Engineer: A leucine lies on one strand of this target, with hydrophobic binder side chains gathered around it. The target is an SPP1 family predicted phage head-tail adaptor from Pseudoroseicyclus aestuarii.

Target sequence: MAGGRMADRVRFQRQRVITDDYGNARGEWEALAHAWADIRETPGREAVLAGRVSSPRTATIRVRSTATMRAVTPADRLTARGRTWNILGAGQAPGNGDLIEFLCEEVTG

Starting minibinder: SLLNASEALMYLRRNMDEIIKALHEELKKRGYDVSEEELRIAGRSVLRMLKAYFERKGPVTKEEAVEAFAKFIVIALQ

Predicted complex (target, then binder):
């Protein structure tokens, strides 16, 4: 059952534009939502693209397709397993319409 | 020459067969046991995600479009 693999907590963040004391606009990351997730990750290697020892860690993160989770976009990001992840893309998980799949890459730097 | 998001997607769709075959050969060289059909299924799935990605990234070369496509496919197969 997919629910048996939903063992990780994922916390989503959305960037909000604020104006600082000097009148400059900049983004602030604010809490958006959280969910239980199935996470499958590849430790920092690009086996397919070869030769990149310092390639970012990637992950496929699946959550149940609730109205809240369907509102998450690639402009959002998430934290899970002690790491911050950029969302490269989001869509229905192949063969499972009840799940959303996020393709993620760890924030580096 | 740079492609906007629509042009990048069109290029990927028109050249999908050649791109998938090249990716399949590269994955086999690296010891991955995936079929061309699995790659085509993943490829069709990630194309929808790539529209938003290219719109956010801005204009890209054909090579950059192919690299992003291959990257998304590999991640999706995990």
């Amino acid at each position: 059952m997919a629910g048996g693999r939903m063992a990780d907590r994922v916390r989503f963040q959305r960037q909000r534009v604020i104006t600082d004391d000097y009148g400059n606009a900049r983004g602030e990351w604010e809490a958006l939502a959280h969910a239980w997730a199935d996470i499958r990750e590849t430790p920092g290697r690009e086996a397919v693209l070869a030769g990149r020892v310092s390639s970012p860690r990637t992950a496929t993160i699946r959550v149940r397709s609730t109205a809240t989770m369907r509102a998450v976009t690639p402009a959002d990001r998430l934290t899970a397993r002690g790491r911050t992840w950029n969302i490269l893309g989001a869509g229905q998980a192949p063969g499972n319409g009840d799940l959303i799949e996020f393709l993620c890459e760890e924030v580096t730097g | 020459s740079l492609l906007n998001a629509s042009e990048a997607l069109m290029y990927l769709r028109r050249n999908m067969d050649e791109i998938i075959k090249a990716l399949h050969e590269e994955l086999k060289k690296r010891g991955y046991d995936v079929s061309e059909e699995e790659l085509r299924i993943a490829g069709r799935s990630v194309l929808r995600m790539l529209k938003a990605y290219f719109e956010r990234k801005g204009p890209v070369t054909k090579e950059e479009a192919v690299e992003a496509f291959a990257k998304f496919i590999v991640i999706a197969l995990q």

Analyst: That is target Leu103, which faces the binder's second and third helices. Every structure and binding effect here is computed, and none is measured.

Engineer: Start with binder Leu23 to Asn and Lys71 to Gly. Leu23, in helix one, has no steady target contact; Lys71, in helix three, forms a salt bridge with target Glu105. What's the predicted effect on binding?

Analyst: Negative. No reliable pose emerges. Glycine gives up the charge pair and may loosen the helix, though either mutation could be responsible.

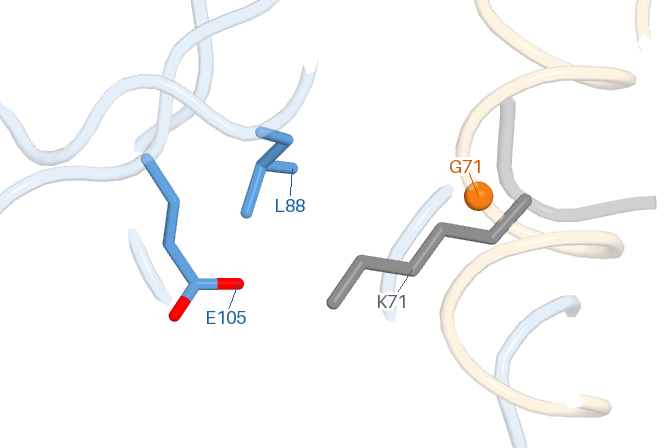
Lys71 to Gly near target Leu88 and Glu105, with the old side chain gray, the new one orange and target residues blue. The close-ups each come from a single predicted structure, whose polar contacts are dashed; a bond that most other predictions lack is treated as absent in the text.

Engineer: Met49, in helix two, rests on target Gly89, Ala90 and Leu103; Ala76, in helix three, also touches Leu103. How is modelled binding affected by Met49 to Phe with Ala76 to Met?

Analyst: It isn't, really. The pose shifts: Phe49 adds target Glu101, which also pairs with binder Arg48, while Met76 loses contact and some hydrogen bonds disappear. Gains and losses may cancel, and the starting design remains the running best.

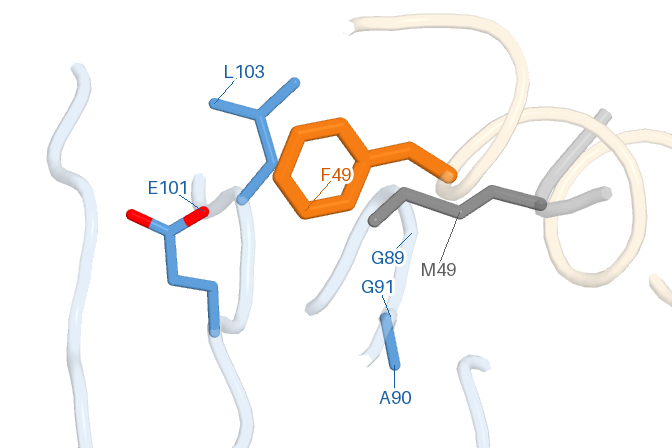
Met49 to Phe beside target Gly89, Ala90, Glu101 and Leu103.

Engineer: Leu27, in helix one, touches target Val48; Phe72, in helix three, lies against target Leu88 and Leu103. Would Leu27 to Lys with Phe72 to Tyr likely compromise the binder's hold?

Analyst: Yes, the predicted hold weakens, leaving no dependable pose. Both mutations bring polar groups to greasy contacts, which may explain it.

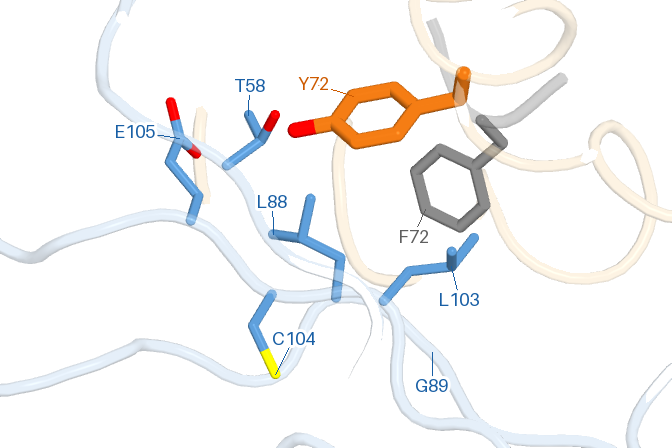
Phe72 to Tyr beside target Leu88 and Leu103.

Engineer: Tyr53, in helix two, grazes target Leu88, and Leu23 has no lasting partner. True or false: Leu23 to Tyr with Tyr53 to Leu would cost some binding.

Analyst: True, predicted binding is lost, and the placement is uncertain. Such sparse contacts don't explain why.

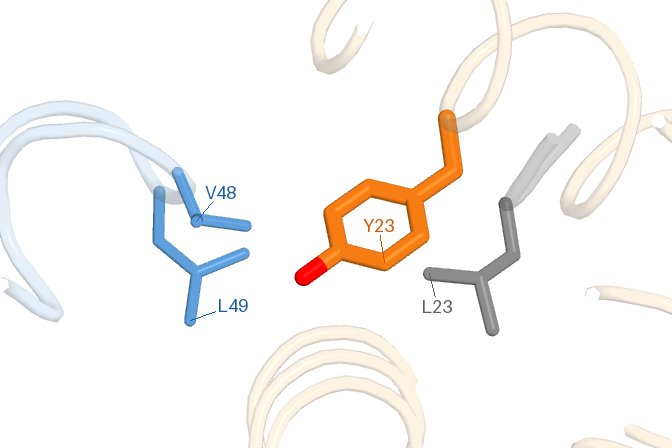
Leu23 to Tyr near target Val48 and Leu49.

Engineer: In helix three, Val74 brushes target Val48, while Ile75 contacts target Thr58 and Leu103, its backbone hydrogen-bonding to Thr60. Is Val74 to Ile with Ile75 to Lys likely to make the binder stickier?

Analyst: No, it is predicted to be less sticky, with no trustworthy pose. Burying lysine's charge against Leu103 is a plausible cost.

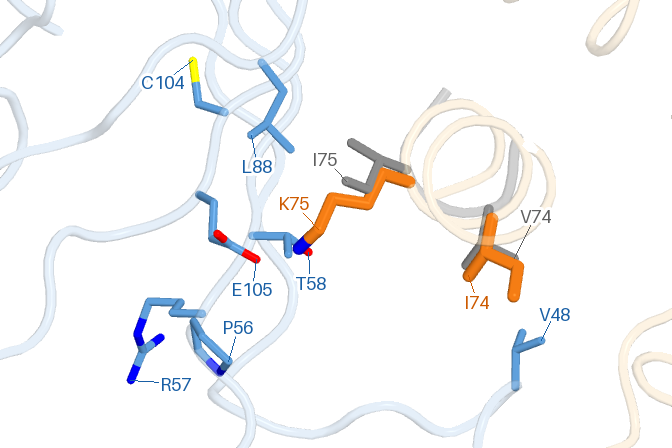
Ile75 to Lys and Val74 to Ile, laid onto the earlier pose, near target Val48, Thr58 and Leu88.

Engineer: Leu27 leans on target Val48, and Tyr53 skims target Leu88. Does the variant with both changed to Phe weaken or strengthen the association?

Analyst: Neither, in the prediction. Both keep their partners, presumably because phenylalanine offers similar nonpolar surface. The variant isn't carried forward.

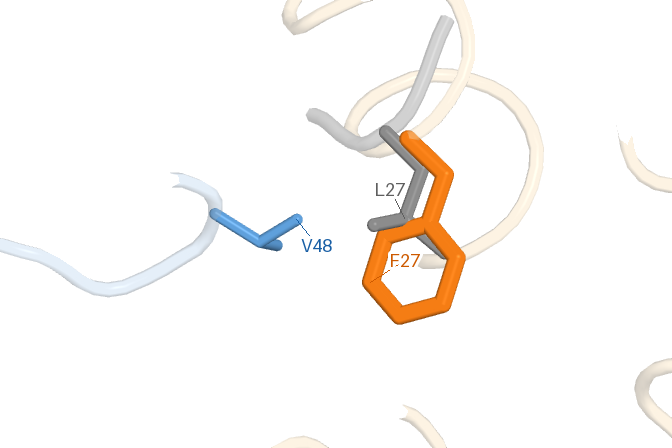
Leu27 to Phe beside target Val48.

Engineer: In helix two, Val46 just reaches target Leu103, and Met49 covers target Gly89, Ala90 and Leu103. What's the expected effect of Val46 to Thr with Met49 to Ile?

Analyst: Negative. The binder finds no convincing position. Branched isoleucine may fit that flat strand poorly, or threonine may be too polar.

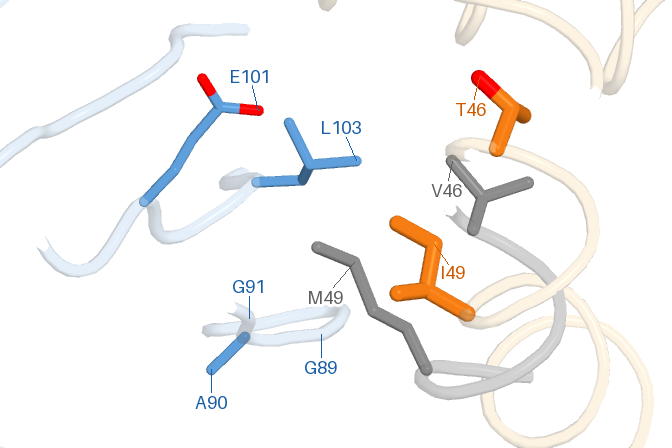
Met49 to Ile and Val46 to Thr near target Gly89, Ala90 and Leu103.

Engineer: Ser45, in helix two, scarcely meets target Pro94; Phe72 sits on target Leu88 and Leu103. How is predicted binding affected by Ser45 to Tyr with Phe72 to Met?

Analyst: Positively, by a large margin, making this the running best. Tyr45 lies against Pro94 and hydrogen-bonds to target Glu101, while Met72 keeps both leucines. Binder Leu27's contact and the hydrogen bonds involving target Thr60 and Thr42's backbone go. Tyrosine's reach and methionine's flexibility could both help.

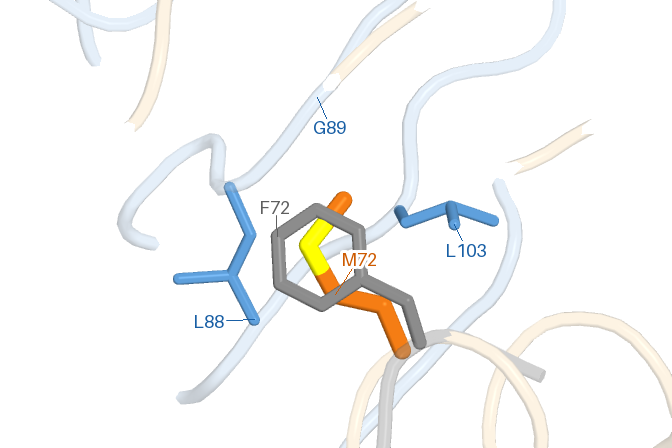
Phe72 to Met beside target Leu88, Gly89 and Leu103.

Engineer: Lys71 pairs with target Glu105, and Ile75 touches target Thr58 and Leu103. Would Lys71 to Arg with Ile75 to Thr likely compromise the hold?

Analyst: Yes, severely in the prediction, and no clear pose remains. Arginine keeps the charge, so I suspect the smaller, more polar threonine.

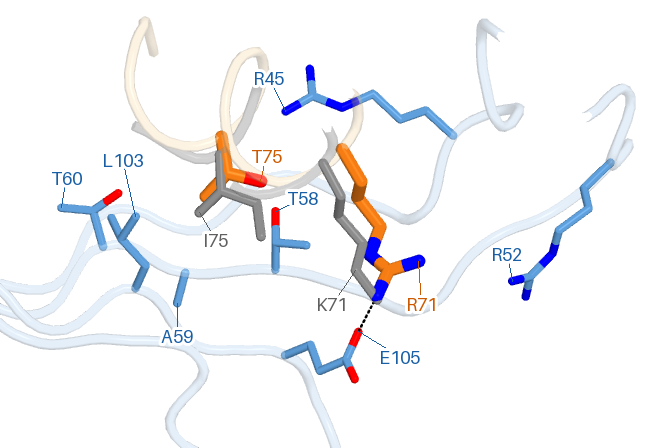
Ile75 to Thr and Lys71 to Arg near target Thr58, Leu103 and Glu105.

Engineer: Arg30, in helix one, now touches target Leu49; Ala52, in helix two, meets target Pro74. True or false: Arg30 to His with Ala52 to Gln would cost binding.

Analyst: False; modelled binding is retained. His30 loses contact and Gln52 stays on Pro74, suggesting tolerant edge positions. The running best stands.

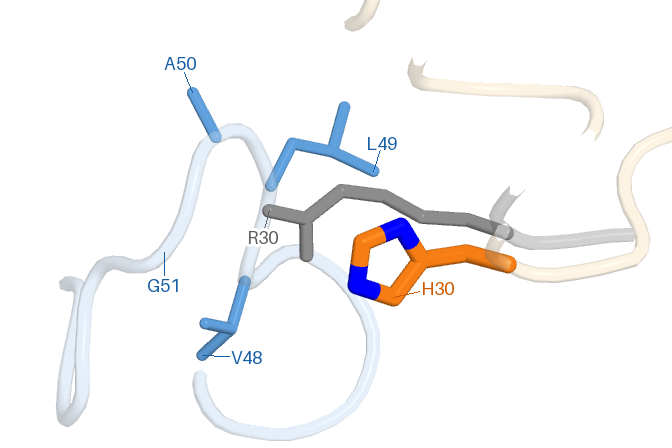
Arg30 to His near target Val48 and Leu49.

Engineer: In helix two, Tyr53 now rests on target Leu88, and Arg56 on target Ala75. Is Tyr53 to Phe with Arg56 to Gln likely to make the binder stickier?

Analyst: Yes, it is predicted to be stickier and becomes the running best. Phe53 keeps Leu88, Gln56 spans target Pro74 and Ala75, and binder Gln78 gains hydrogen bonds to target Thr42 and Thr58. Shedding a hydroxyl and a charge may suit this nonpolar patch, though their shares are unknown.

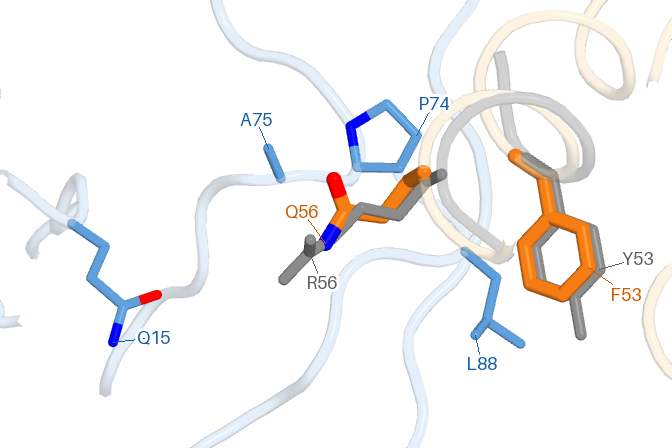
Arg56 to Gln and Tyr53 to Phe beside target Pro74, Ala75 and Leu88.

Engineer: Ile75 contacts target Thr58 and Leu103, and Gln78, at the binder's tail, hydrogen-bonds to target Thr42 and Thr58. Does Ile75 to Lys with Gln78 to Met weaken or strengthen the association?

Analyst: It greatly weakens the computed association, leaving no credible pose. Lysine probably suits that packing site poorly, and methionine cannot replace the amide's hydrogen bonds.

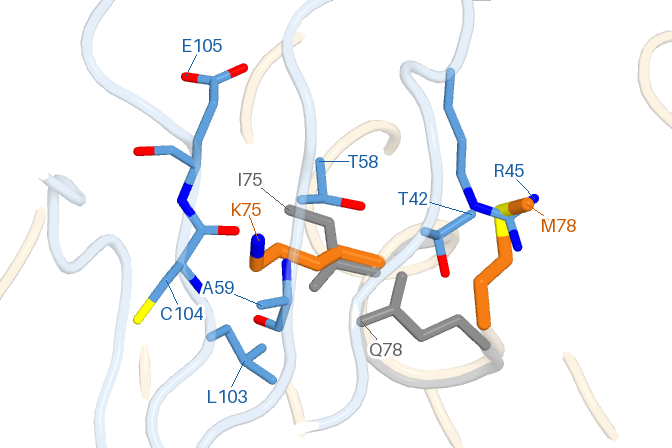
Ile75 to Lys and Gln78 to Met, laid onto the earlier pose, near target Thr42, Thr58 and Leu103.

Engineer: Glu26, in helix one, touches target Val48; Glu67, in helix three, forms a salt bridge with target Arg52. What's the predicted effect of Glu26 to Val with Glu67 to Asp?

Analyst: Negative. Neither new residue keeps a steady contact, perhaps because both are too short to reach that target loop.

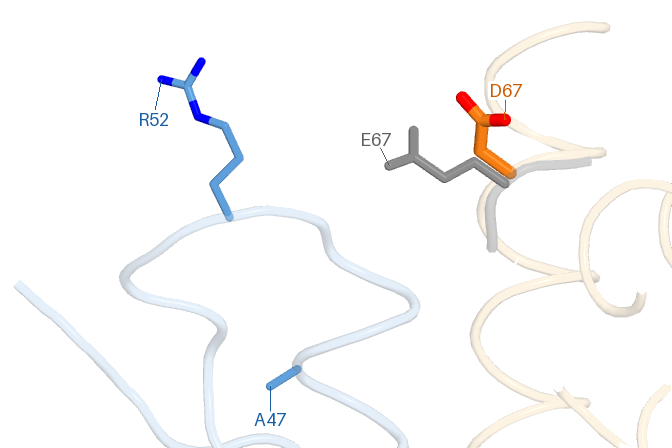
Glu67 to Asp near target Ala47 and Arg52.

Engineer: Phe53 lies on target Leu88, and Ala76 on target Leu103. How is expected binding affected by Phe53 to Ile with Ala76 to Asp?

Analyst: Very negatively, with no reliable pose. Aspartate puts a charge against leucine, and isoleucine may cover Leu88 less well than a ring.

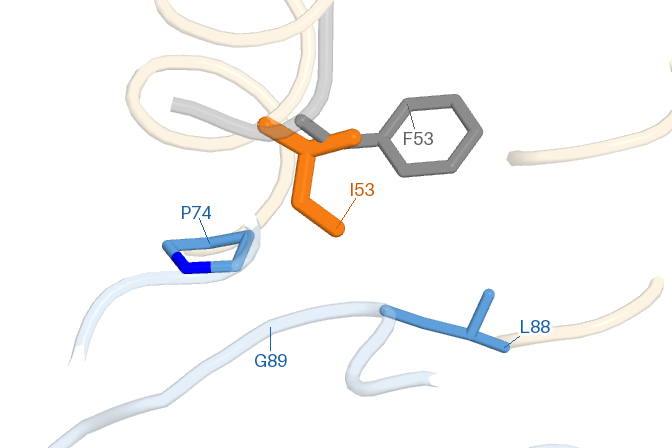
Phe53 to Ile beside target Pro74, Leu88 and Gly89.

Engineer: Ile19, in helix one, has no steady target partner; Ala70, in helix three, touches target Leu49. Would Ile19 to Val with Ala70 to Met likely compromise the hold?

Analyst: Unlikely; the predicted hold stays about the same. Neither new residue makes lasting contact, so that touch on Leu49 seems dispensable. The running best is unchanged.

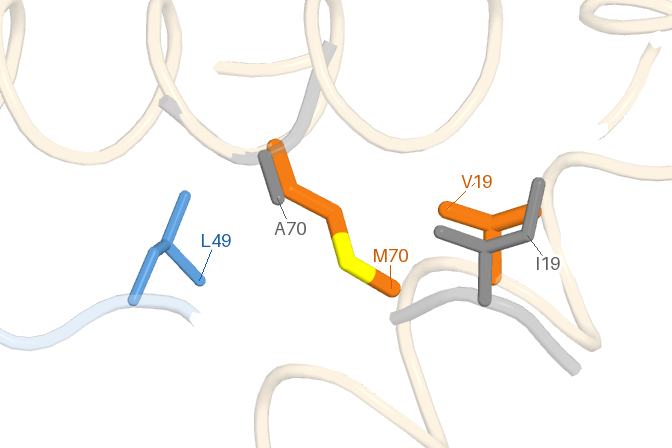
Ala70 to Met and Ile19 to Val, with target Leu49.

Engineer: Tyr45 engages target Pro94 and Glu101, and Met72 touches target Leu88 and Leu103. True or false: Tyr45 to Gly with Met72 to Asn would cost binding.

Analyst: True, much predicted binding is lost, along with any clear pose. Glycine removes the ring and its hydroxyl, while asparagine is probably too polar for the leucines.

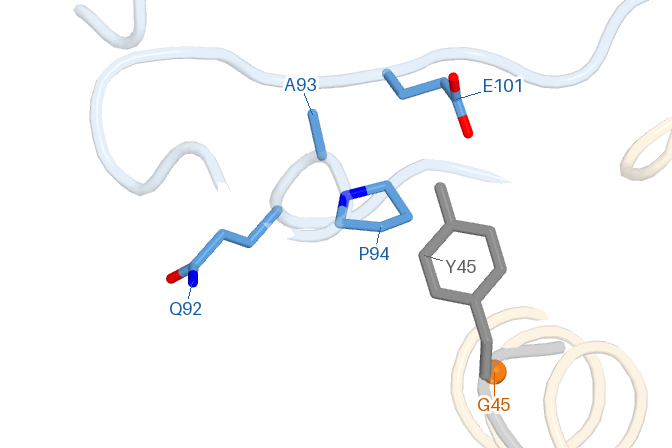
Tyr45 to Gly, laid onto the earlier pose, near target Pro94 and Glu101.

Engineer: Arg48, in helix two, grazes target Gln92, and Glu67 pairs with target Arg52. Is Arg48 to Pro with Glu67 to Asp likely to make the binder stickier?

Analyst: No, predicted binding is about unchanged, so the running best stays. Pro48 makes no steady contact, and Asp67 trades the salt bridge for target Leu49. That hints that Glu26 to Val caused the earlier drop, without proving it.

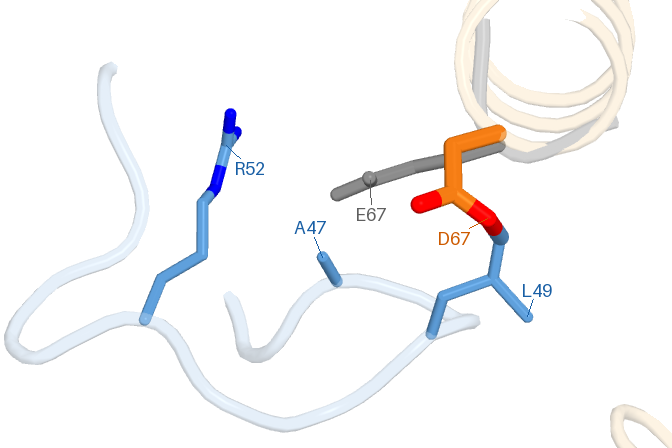
Glu67 to Asp near target Ala47, Leu49 and Arg52.

Engineer: Tyr45 meets target Pro94 and Glu101, and Phe53 meets target Leu88. Does Tyr45 to Ser with Phe53 to Tyr weaken or strengthen the association?

Analyst: It weakens the modelled association. Ser45 loses contact while Tyr53 keeps Leu88, which points toward the missing ring at 45, though the added hydroxyl at 53 may contribute.

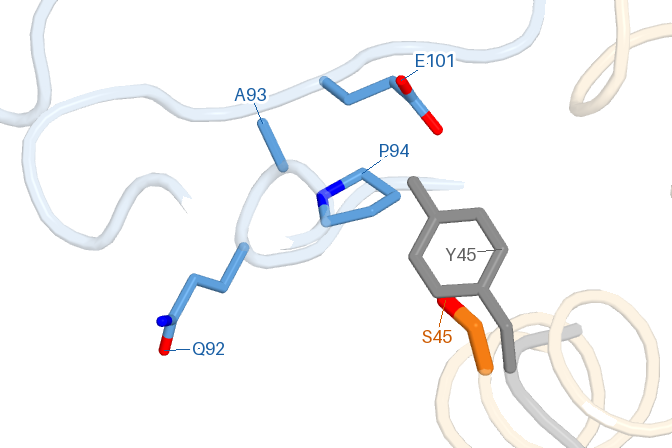
Tyr45 to Ser near target Pro94 and Glu101.

Engineer: Which design comes out best?

Analyst: The one carrying Ser45 to Tyr, Phe72 to Met, Tyr53 to Phe and Arg56 to Gln, predicted to bind far better than the start: SLLNASEALMYLRRNMDEIIKALHEELKKRGYDVSEEELRIAGRYVLRMLKAFFEQKGPVTKEEAVEAFAKMIVIALQ

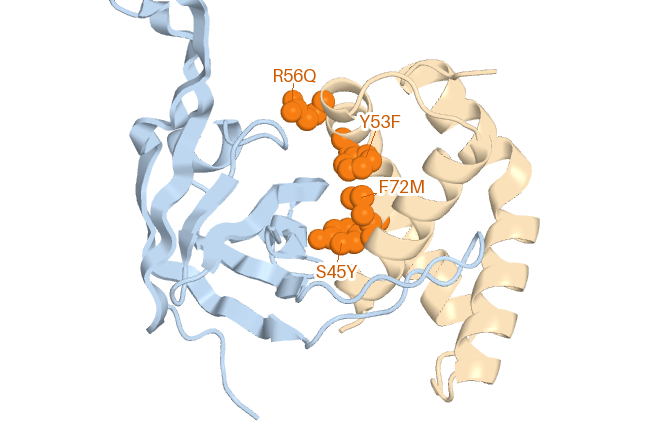
The whole final complex, with the target pale blue, the binder pale orange and the changed side chains as orange spheres.

Engineer: So what does this target want?

Analyst: The predictions favor nonpolar cover over target Leu88 and Leu103, from binder Met49, Phe53, Met72, Ile75 and a small Ala76. Around that, they favor tyrosine at 45 for target Pro94 and Glu101, neutral Gln56 by target Pro74 and Ala75, Lys71 opposite target Glu105, and Gln78 for target Thr42 and Thr58. Binder Glu26 may be worth keeping against target Val48, while positions 30, 48, 52, 67 and 70 appear more tolerant. They argue against polar or charged side chains at 72, 75 and 76, and against shrinking Tyr45. Since the mutations come in pairs, each single-position preference remains an inference.